The target is a four-helix bundle protein from Bacteroidales.

Target sequence: MEKSDSKTKSFKDLVVWQKAHAFVLNIYQQVKIFPEDYQALVGDMLCESATAIATNIVGGYKKKDRDEKLLFLTTAQEALEECRYYITLATDLNLLDSFQAEELENNLNEVSYLLNSYARSIRRRKENEPRKDKEEDSSKD

Starting minibinder sequence: MTREEERQARIRQIRIFMAILKFLRKIIRKQKKPGLDPEEKELVLEALGGDYQDFKAELAQLEAE

All structures and binding effects described here are computed predictions, not laboratory measurements.

## Step 1: position 37

The binder receives glutamate in place of Asp37, a loop residue that forms a salt bridge with target Arg125. The predicted interface is plausibly far less stable, and the starting design remains the parent sequence. The variant cannot be placed reliably on the target, so no contacts explain the loss.

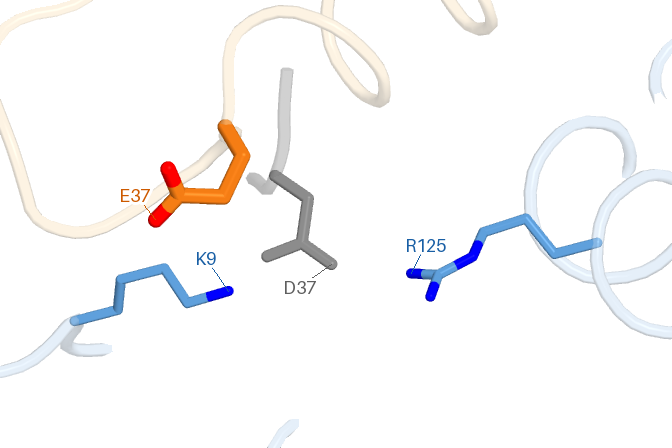
Glutamate (orange) in place of Asp37 (gray), overlaid on the parent's pose, with target Lys9 and Arg125 (blue). In every panel, a dashed line is a polar contact in that particular model; the discussion ignores those that don't recur across predictions.

## Step 2: positions 17 and 50

Asparagine in place of Phe17 (helix 1) accompanies glutamate in place of Gly50 (helix 2). Phe17 rests against target Tyr113, while Gly50 has no lasting contact. Per the model, the pair probably enhances recognition of the target, and both mutations enter the parent sequence.

Asn17 still packs against Tyr113 and adds a hydrogen bond to it. Glu50 takes over from binder Glu46 in pairing with target Arg124, while binder Gly35 loses its backbone hydrogen bond to target Tyr61. Either new polar contact could account for the gain.

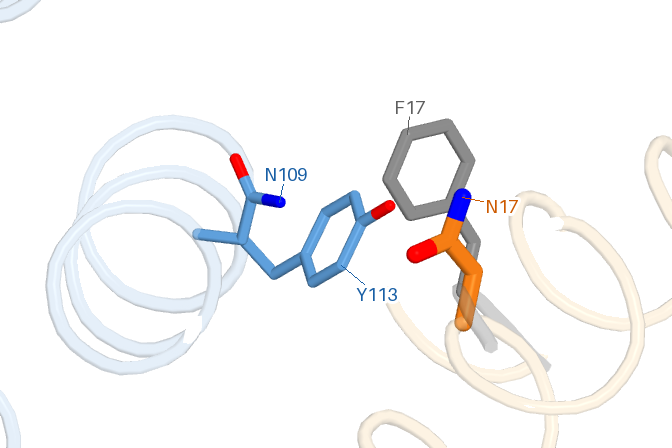
Asparagine in place of Phe17, with target Asn109 and Tyr113.

## Step 3: position 27

Helix 1 takes glutamate in place of Ile27, which lies against target Val15. With this mutation, the binder is predicted to bind more tightly, and the variant becomes the parent sequence.

Glu27 forms a salt bridge with target Lys19, suggesting that charge pairing is worth more here than a small hydrophobic contact. Binder Gln13 also gains a hydrogen bond to target Asn106, and the bond from binder Gly35 to target Tyr61 returns.

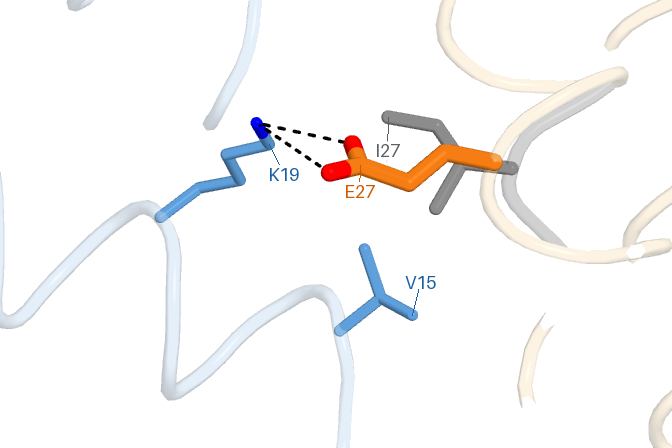
Glutamate in place of Ile27, with target Val15 and Lys19.

## Step 4: position 34

The loop takes threonine in place of Pro34, which grazes target Lys9 and Asp13. The prediction flags a possible affinity gain, and the mutation is kept.

Thr34 only brushes target Asp13, Leu14 and Val15. Binder Gln31 loses its hydrogen bond to the Asp13 backbone, and binder Glu39 its salt bridge to target Arg125. These contacts do not explain the gain, though removing proline's ring may let the loop settle more favorably.

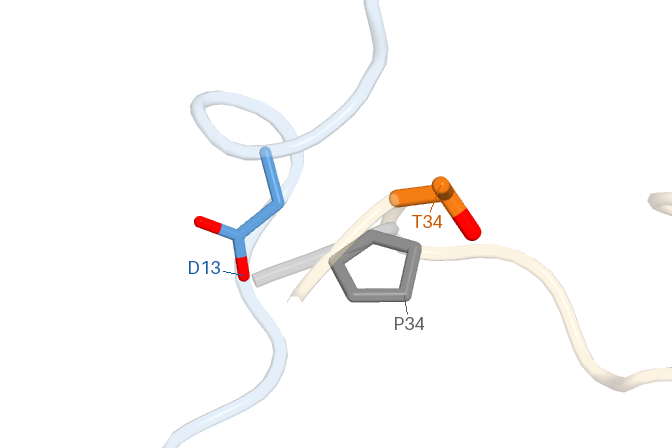
Threonine in place of Pro34, with target Asp13.

## Step 5: positions 21 and 39

This step combines alanine in place of Leu21 with aspartate in place of Glu39. Leu21 contacts target Tyr113; Glu39 lies along target Arg125 and Lys126 and hydrogen-bonds to the latter's backbone. In this mutant, predicted binding is greatly diminished, and neither mutation is kept.

Ala21 still meets Tyr113, but Asp39 makes no persistent contact, and binder Asp37 gains a salt bridge to target Lys9. Both side chains are shorter, so reduced burial, reduced reach or both may be responsible.

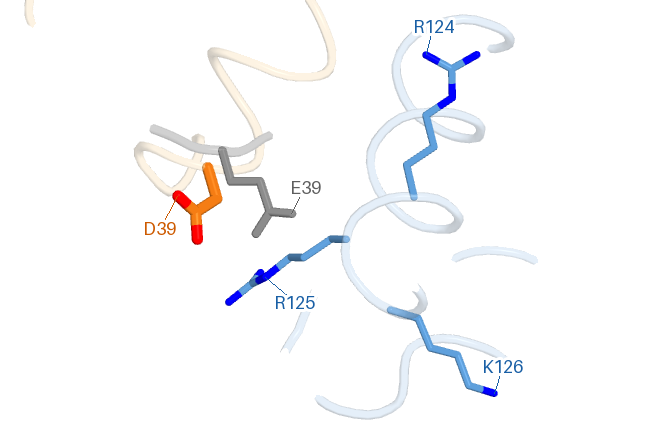
Aspartate in place of Glu39, with target Arg124, Arg125 and Lys126.

## Step 6: positions 20 and 28

Helix 1 receives leucine in place of Ile20, which touches target Glu110 and Tyr113, and valine in place of Ile28, which touches target Val15. The pair seems to diminish predicted affinity, so the parent sequence stands.

Both residues keep those partners, and Leu20 also reaches target Asn109, but binder Asp37 loses its salt bridge to target Arg125. The hydrophobic fit may be poorer, though neither mutation can be singled out.

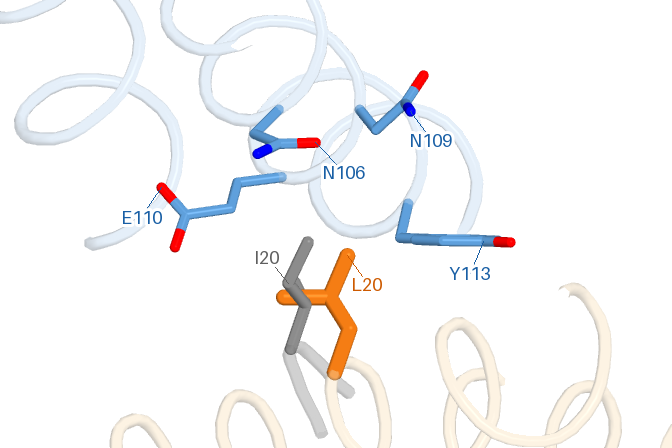
Leucine in place of Ile20, with target Asn106, Asn109, Glu110 and Tyr113.

## Step 7: position 37

Glutamate in place of Asp37 is tried in the current parent sequence, where the aspartate still pairs with target Arg125. The modelled interface is plausibly about as stable as before, and the mutation is not retained.

Glu37 pairs with target Lys9 instead, and binder Glu40 stops packing against Arg125. Trading one salt bridge for another appears roughly neutral. The contrast with step 1 suggests that the surrounding sequence matters.

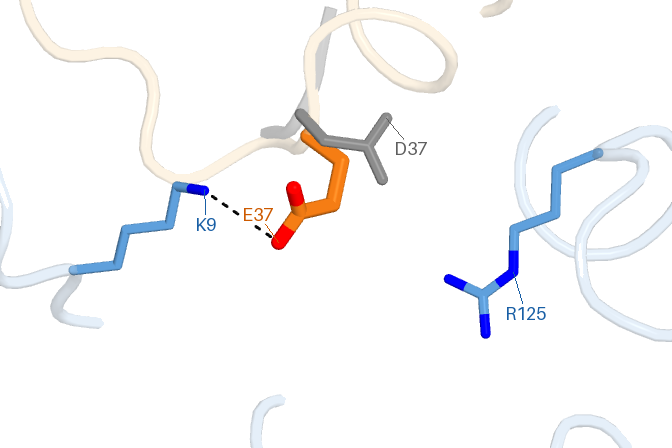
Glutamate in place of Asp37, with target Lys9 and Arg125.

## Step 8: positions 17 and 33

Arginine in place of Asn17 comes with aspartate in place of Lys33. Asn17 packs against and hydrogen-bonds to target Tyr113, and Lys33 rests on target Asp13. Per the model, the pair probably impairs recognition severely, and both mutations are dropped.

Arg17 retains only the packing, and Asp33 scarcely reaches Asp13, perhaps because like charges repel. Among other shifts, binder Gln13 and Glu39 lose their hydrogen bonds, although Glu39 gains a salt bridge to target Arg125. Either mutation could drive the loss.

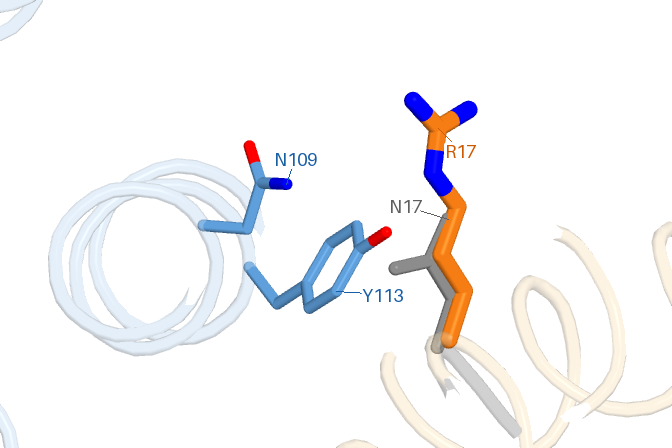
Arginine in place of Asn17, with target Asn109 and Tyr113.

## Step 9: position 47

Helix 2 takes asparagine in place of Ala47, which sits against target Ser117 and Arg120 and bonds to the arginine through its backbone. The variant is expected to bind about as before and is not carried forward.

Asn47 keeps the packing and hydrogen-bonds to target Arg124 and the Ser117 backbone, while the backbone of binder Val44 also bonds to Ser117. These additions may merely repay the lost Arg120 bond and the cost of stripping water from an amide.

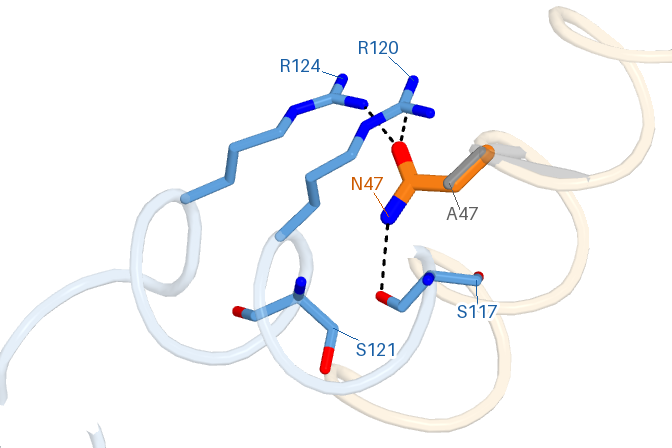
Asparagine in place of Ala47, with target Ser117, Arg120, Ser121 and Arg124.

## Step 10: position 17

The binder receives methionine in place of Asn17, the hydrogen-bonding and packing partner of target Tyr113. The prediction flags a possible affinity loss, so asparagine stays.

Met17 touches Tyr113 without a hydrogen bond, and the bond from binder Gln13 to target Asn106 disappears. Phenylalanine, arginine and methionine all pack here, but only asparagine also bonds to the tyrosine, which is its likely advantage.

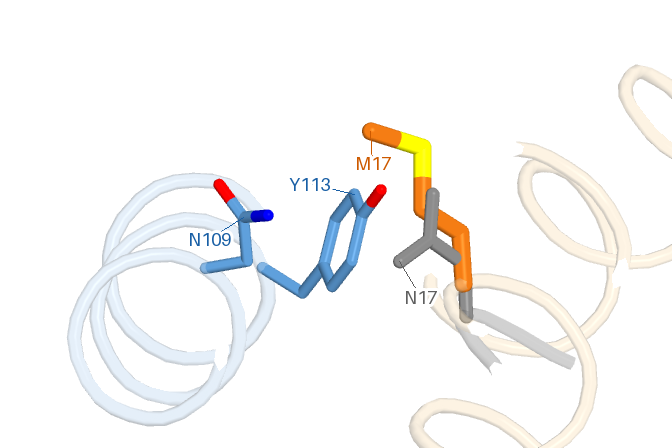
Methionine in place of Asn17, with target Asn109 and Tyr113.

## Step 11: position 47

Glutamine goes in place of Ala47, the small residue facing target Ser117 and Arg120. The mutant's computed binding is diminished, and alanine is retained.

Gln47 contacts both residues and hydrogen-bonds to Arg120. However, binder Glu50 and Asp51 lose their respective salt bridges to target Arg124 and Arg120, and binder Leu43 leaves target Arg125. The longer amide probably disturbs a charged network that accommodates asparagine.

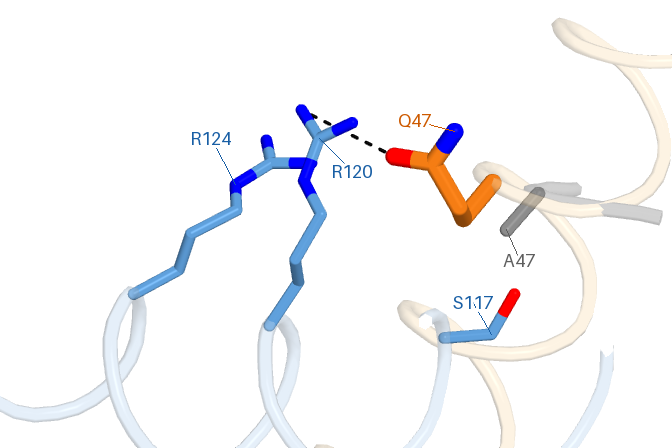
Glutamine in place of Ala47, with target Ser117, Arg120 and Arg124.

## Step 12: positions 23 and 48

Lysine in place of Phe23 accompanies tyrosine in place of Leu48. Phe23 skims target Lys19 and Glu110, whereas Leu48 packs against target Tyr113 and Ser117. The combination seems to diminish predicted affinity sharply and is discarded.

Lys23 finds no regular partner. Tyr48 keeps Ser117 but exchanges Tyr113 for target Leu114; binder Ile20 also loses Tyr113, and binder Gln13 its hydrogen bond. The bulky ring may disrupt this patch, although a positive charge near Lys19 could contribute.

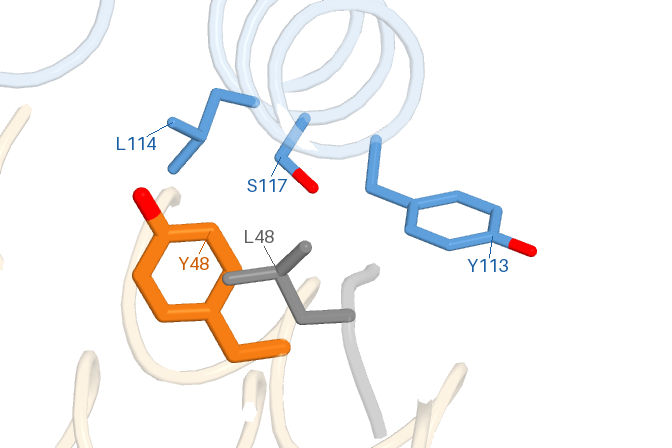
Tyrosine in place of Leu48, with target Tyr113, Leu114 and Ser117.

## Step 13: positions 35 and 44

The binder takes lysine in place of Gly35, whose backbone bonds to target Tyr61, and leucine in place of Val44, which contacts target Ser117. The predicted interface is plausibly much less stable, and the parent sequence is unchanged.

The binder shifts, with Lys35 against target Asp13 and Leu44 against target Ser117 and Tyr118. Binder Leu36 loses target Leu14 and Tyr118, and binder Asp37 loses target Arg125. The loop may need glycine's flexibility, or the larger leucine may displace it.

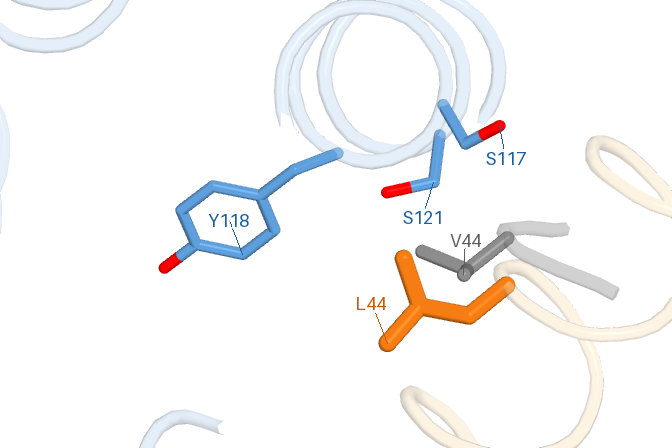
Leucine in place of Val44, with target Ser117, Tyr118 and Ser121.

## Step 14: position 23

Helix 1 receives glutamate in place of Phe23, which has only glancing contact with target Lys19 and Glu110. Per the model, this probably leaves recognition intact, and the mutation is not adopted.

Glu23 has no lasting contact, suggesting a peripheral position. Binder Glu39 trades its hydrogen bond for a salt bridge to target Arg125, and binder Glu40 loses contact with target Ile122.

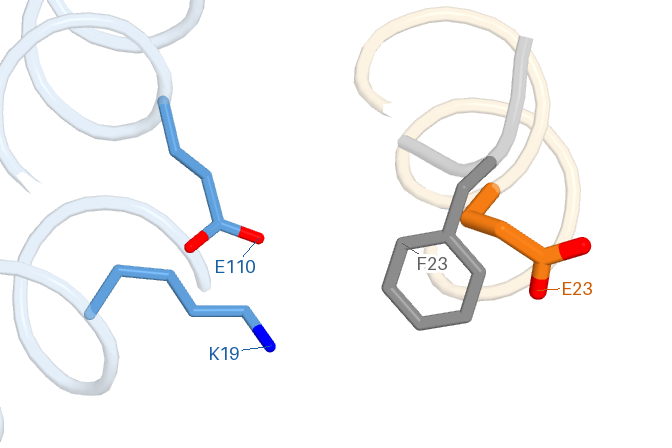
Glutamate in place of Phe23, with target Lys19 and Glu110.

## Step 15: positions 37 and 55

Glutamate in place of Asp37 now comes with leucine in place of Phe55. Asp37 pairs with target Arg125, and Phe55, in helix 2, leans on target Tyr113. With both mutations, the binder is predicted to bind more tightly, and this becomes the parent sequence.

Glu37 pairs with target Lys9. Leu55 hardly reaches Tyr113, which gains contact with binder Asp51 and loses it with binder Ile20. Since Glu37 alone is neutral in step 7, the gain probably requires Leu55, alone or in combination, perhaps through repacking around the tyrosine.

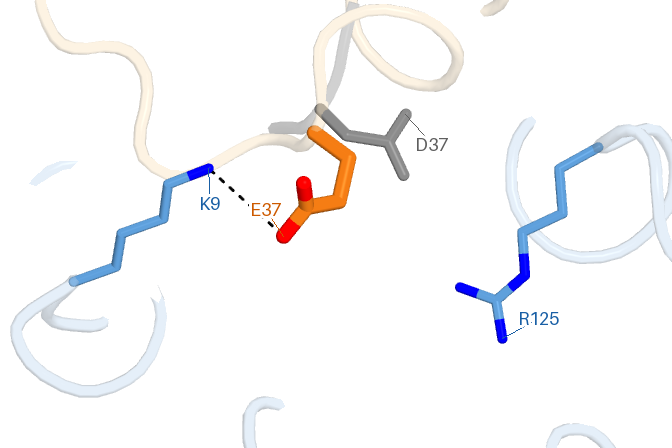
Glutamate in place of Asp37, with target Lys9 and Arg125.

## Step 16: position 36

The loop takes aspartate in place of Leu36, which nestles against target Leu14 and Tyr118. The prediction flags a possible large affinity loss, and leucine stays.

Asp36 forms a salt bridge with target Lys69 instead. Among other rearrangements, binder Val44 picks up Tyr118, and binder Gly35 loses its bond to target Tyr61. A charge pair apparently cannot replace this hydrophobic anchor.

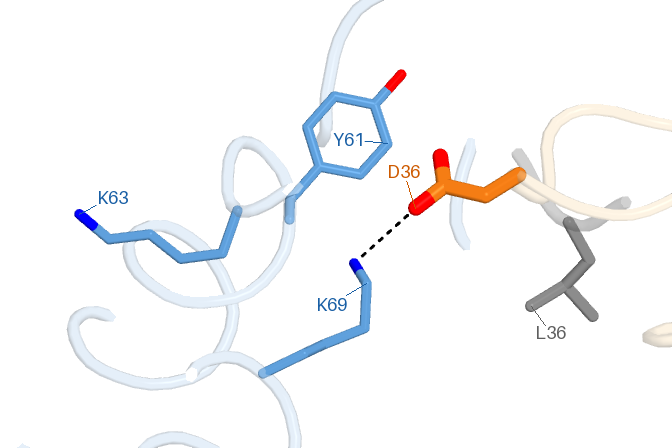
Aspartate in place of Leu36, with the parent overlaid on the new pose beside target Tyr61, Lys63 and Lys69.

## What the predictions favor

The best design comes from step 15 and carries Asn17, Glu27, Thr34, Glu37, Glu50 and Leu55. Its interface is confidently modelled, and its predicted binding is far better than the starting design's.

Final sequence: MTREEERQARIRQIRINMAILKFLRKEIRKQKKTGLEPEEKELVLEALGEDYQDLKAELAQLEAE

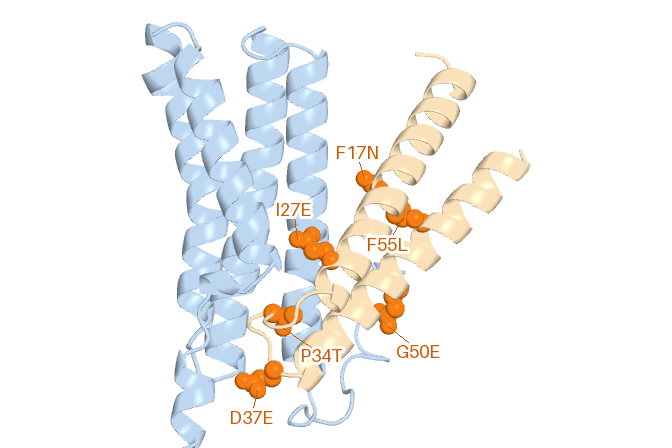
The final complex, with the target pale blue, the binder pale orange and side chains that differ from the start as orange spheres.

The predictions favor aliphatic side chains at binder positions 20, 21, 24, 43, 44 and 48, along the target helix bearing Tyr113 and Ser117, and at position 28, against target Val15. They prefer a hydrogen-bonding asparagine at 17 and a compact residue at 47. In the binder loop, they favor Thr34, Gly35 bonded to target Tyr61, and Leu36 anchored on target Leu14 and Tyr118.

Around this core, acidic binder residues meet basic target residues: Glu27 with Lys19, Glu37 with Lys9, Glu39 and Glu40 with the Arg125–Lys126 region, Glu50 with Arg120 and Arg124, and Asp51 with Arg120.

In the binder, the predictions disfavor aspartate at 36, methionine at 17 and glutamine at 47. Shortening residues 21 and 39, enlarging 35, 44 or 48, and reversing the charge at 33 also look unfavorable, although that evidence comes only from paired mutations.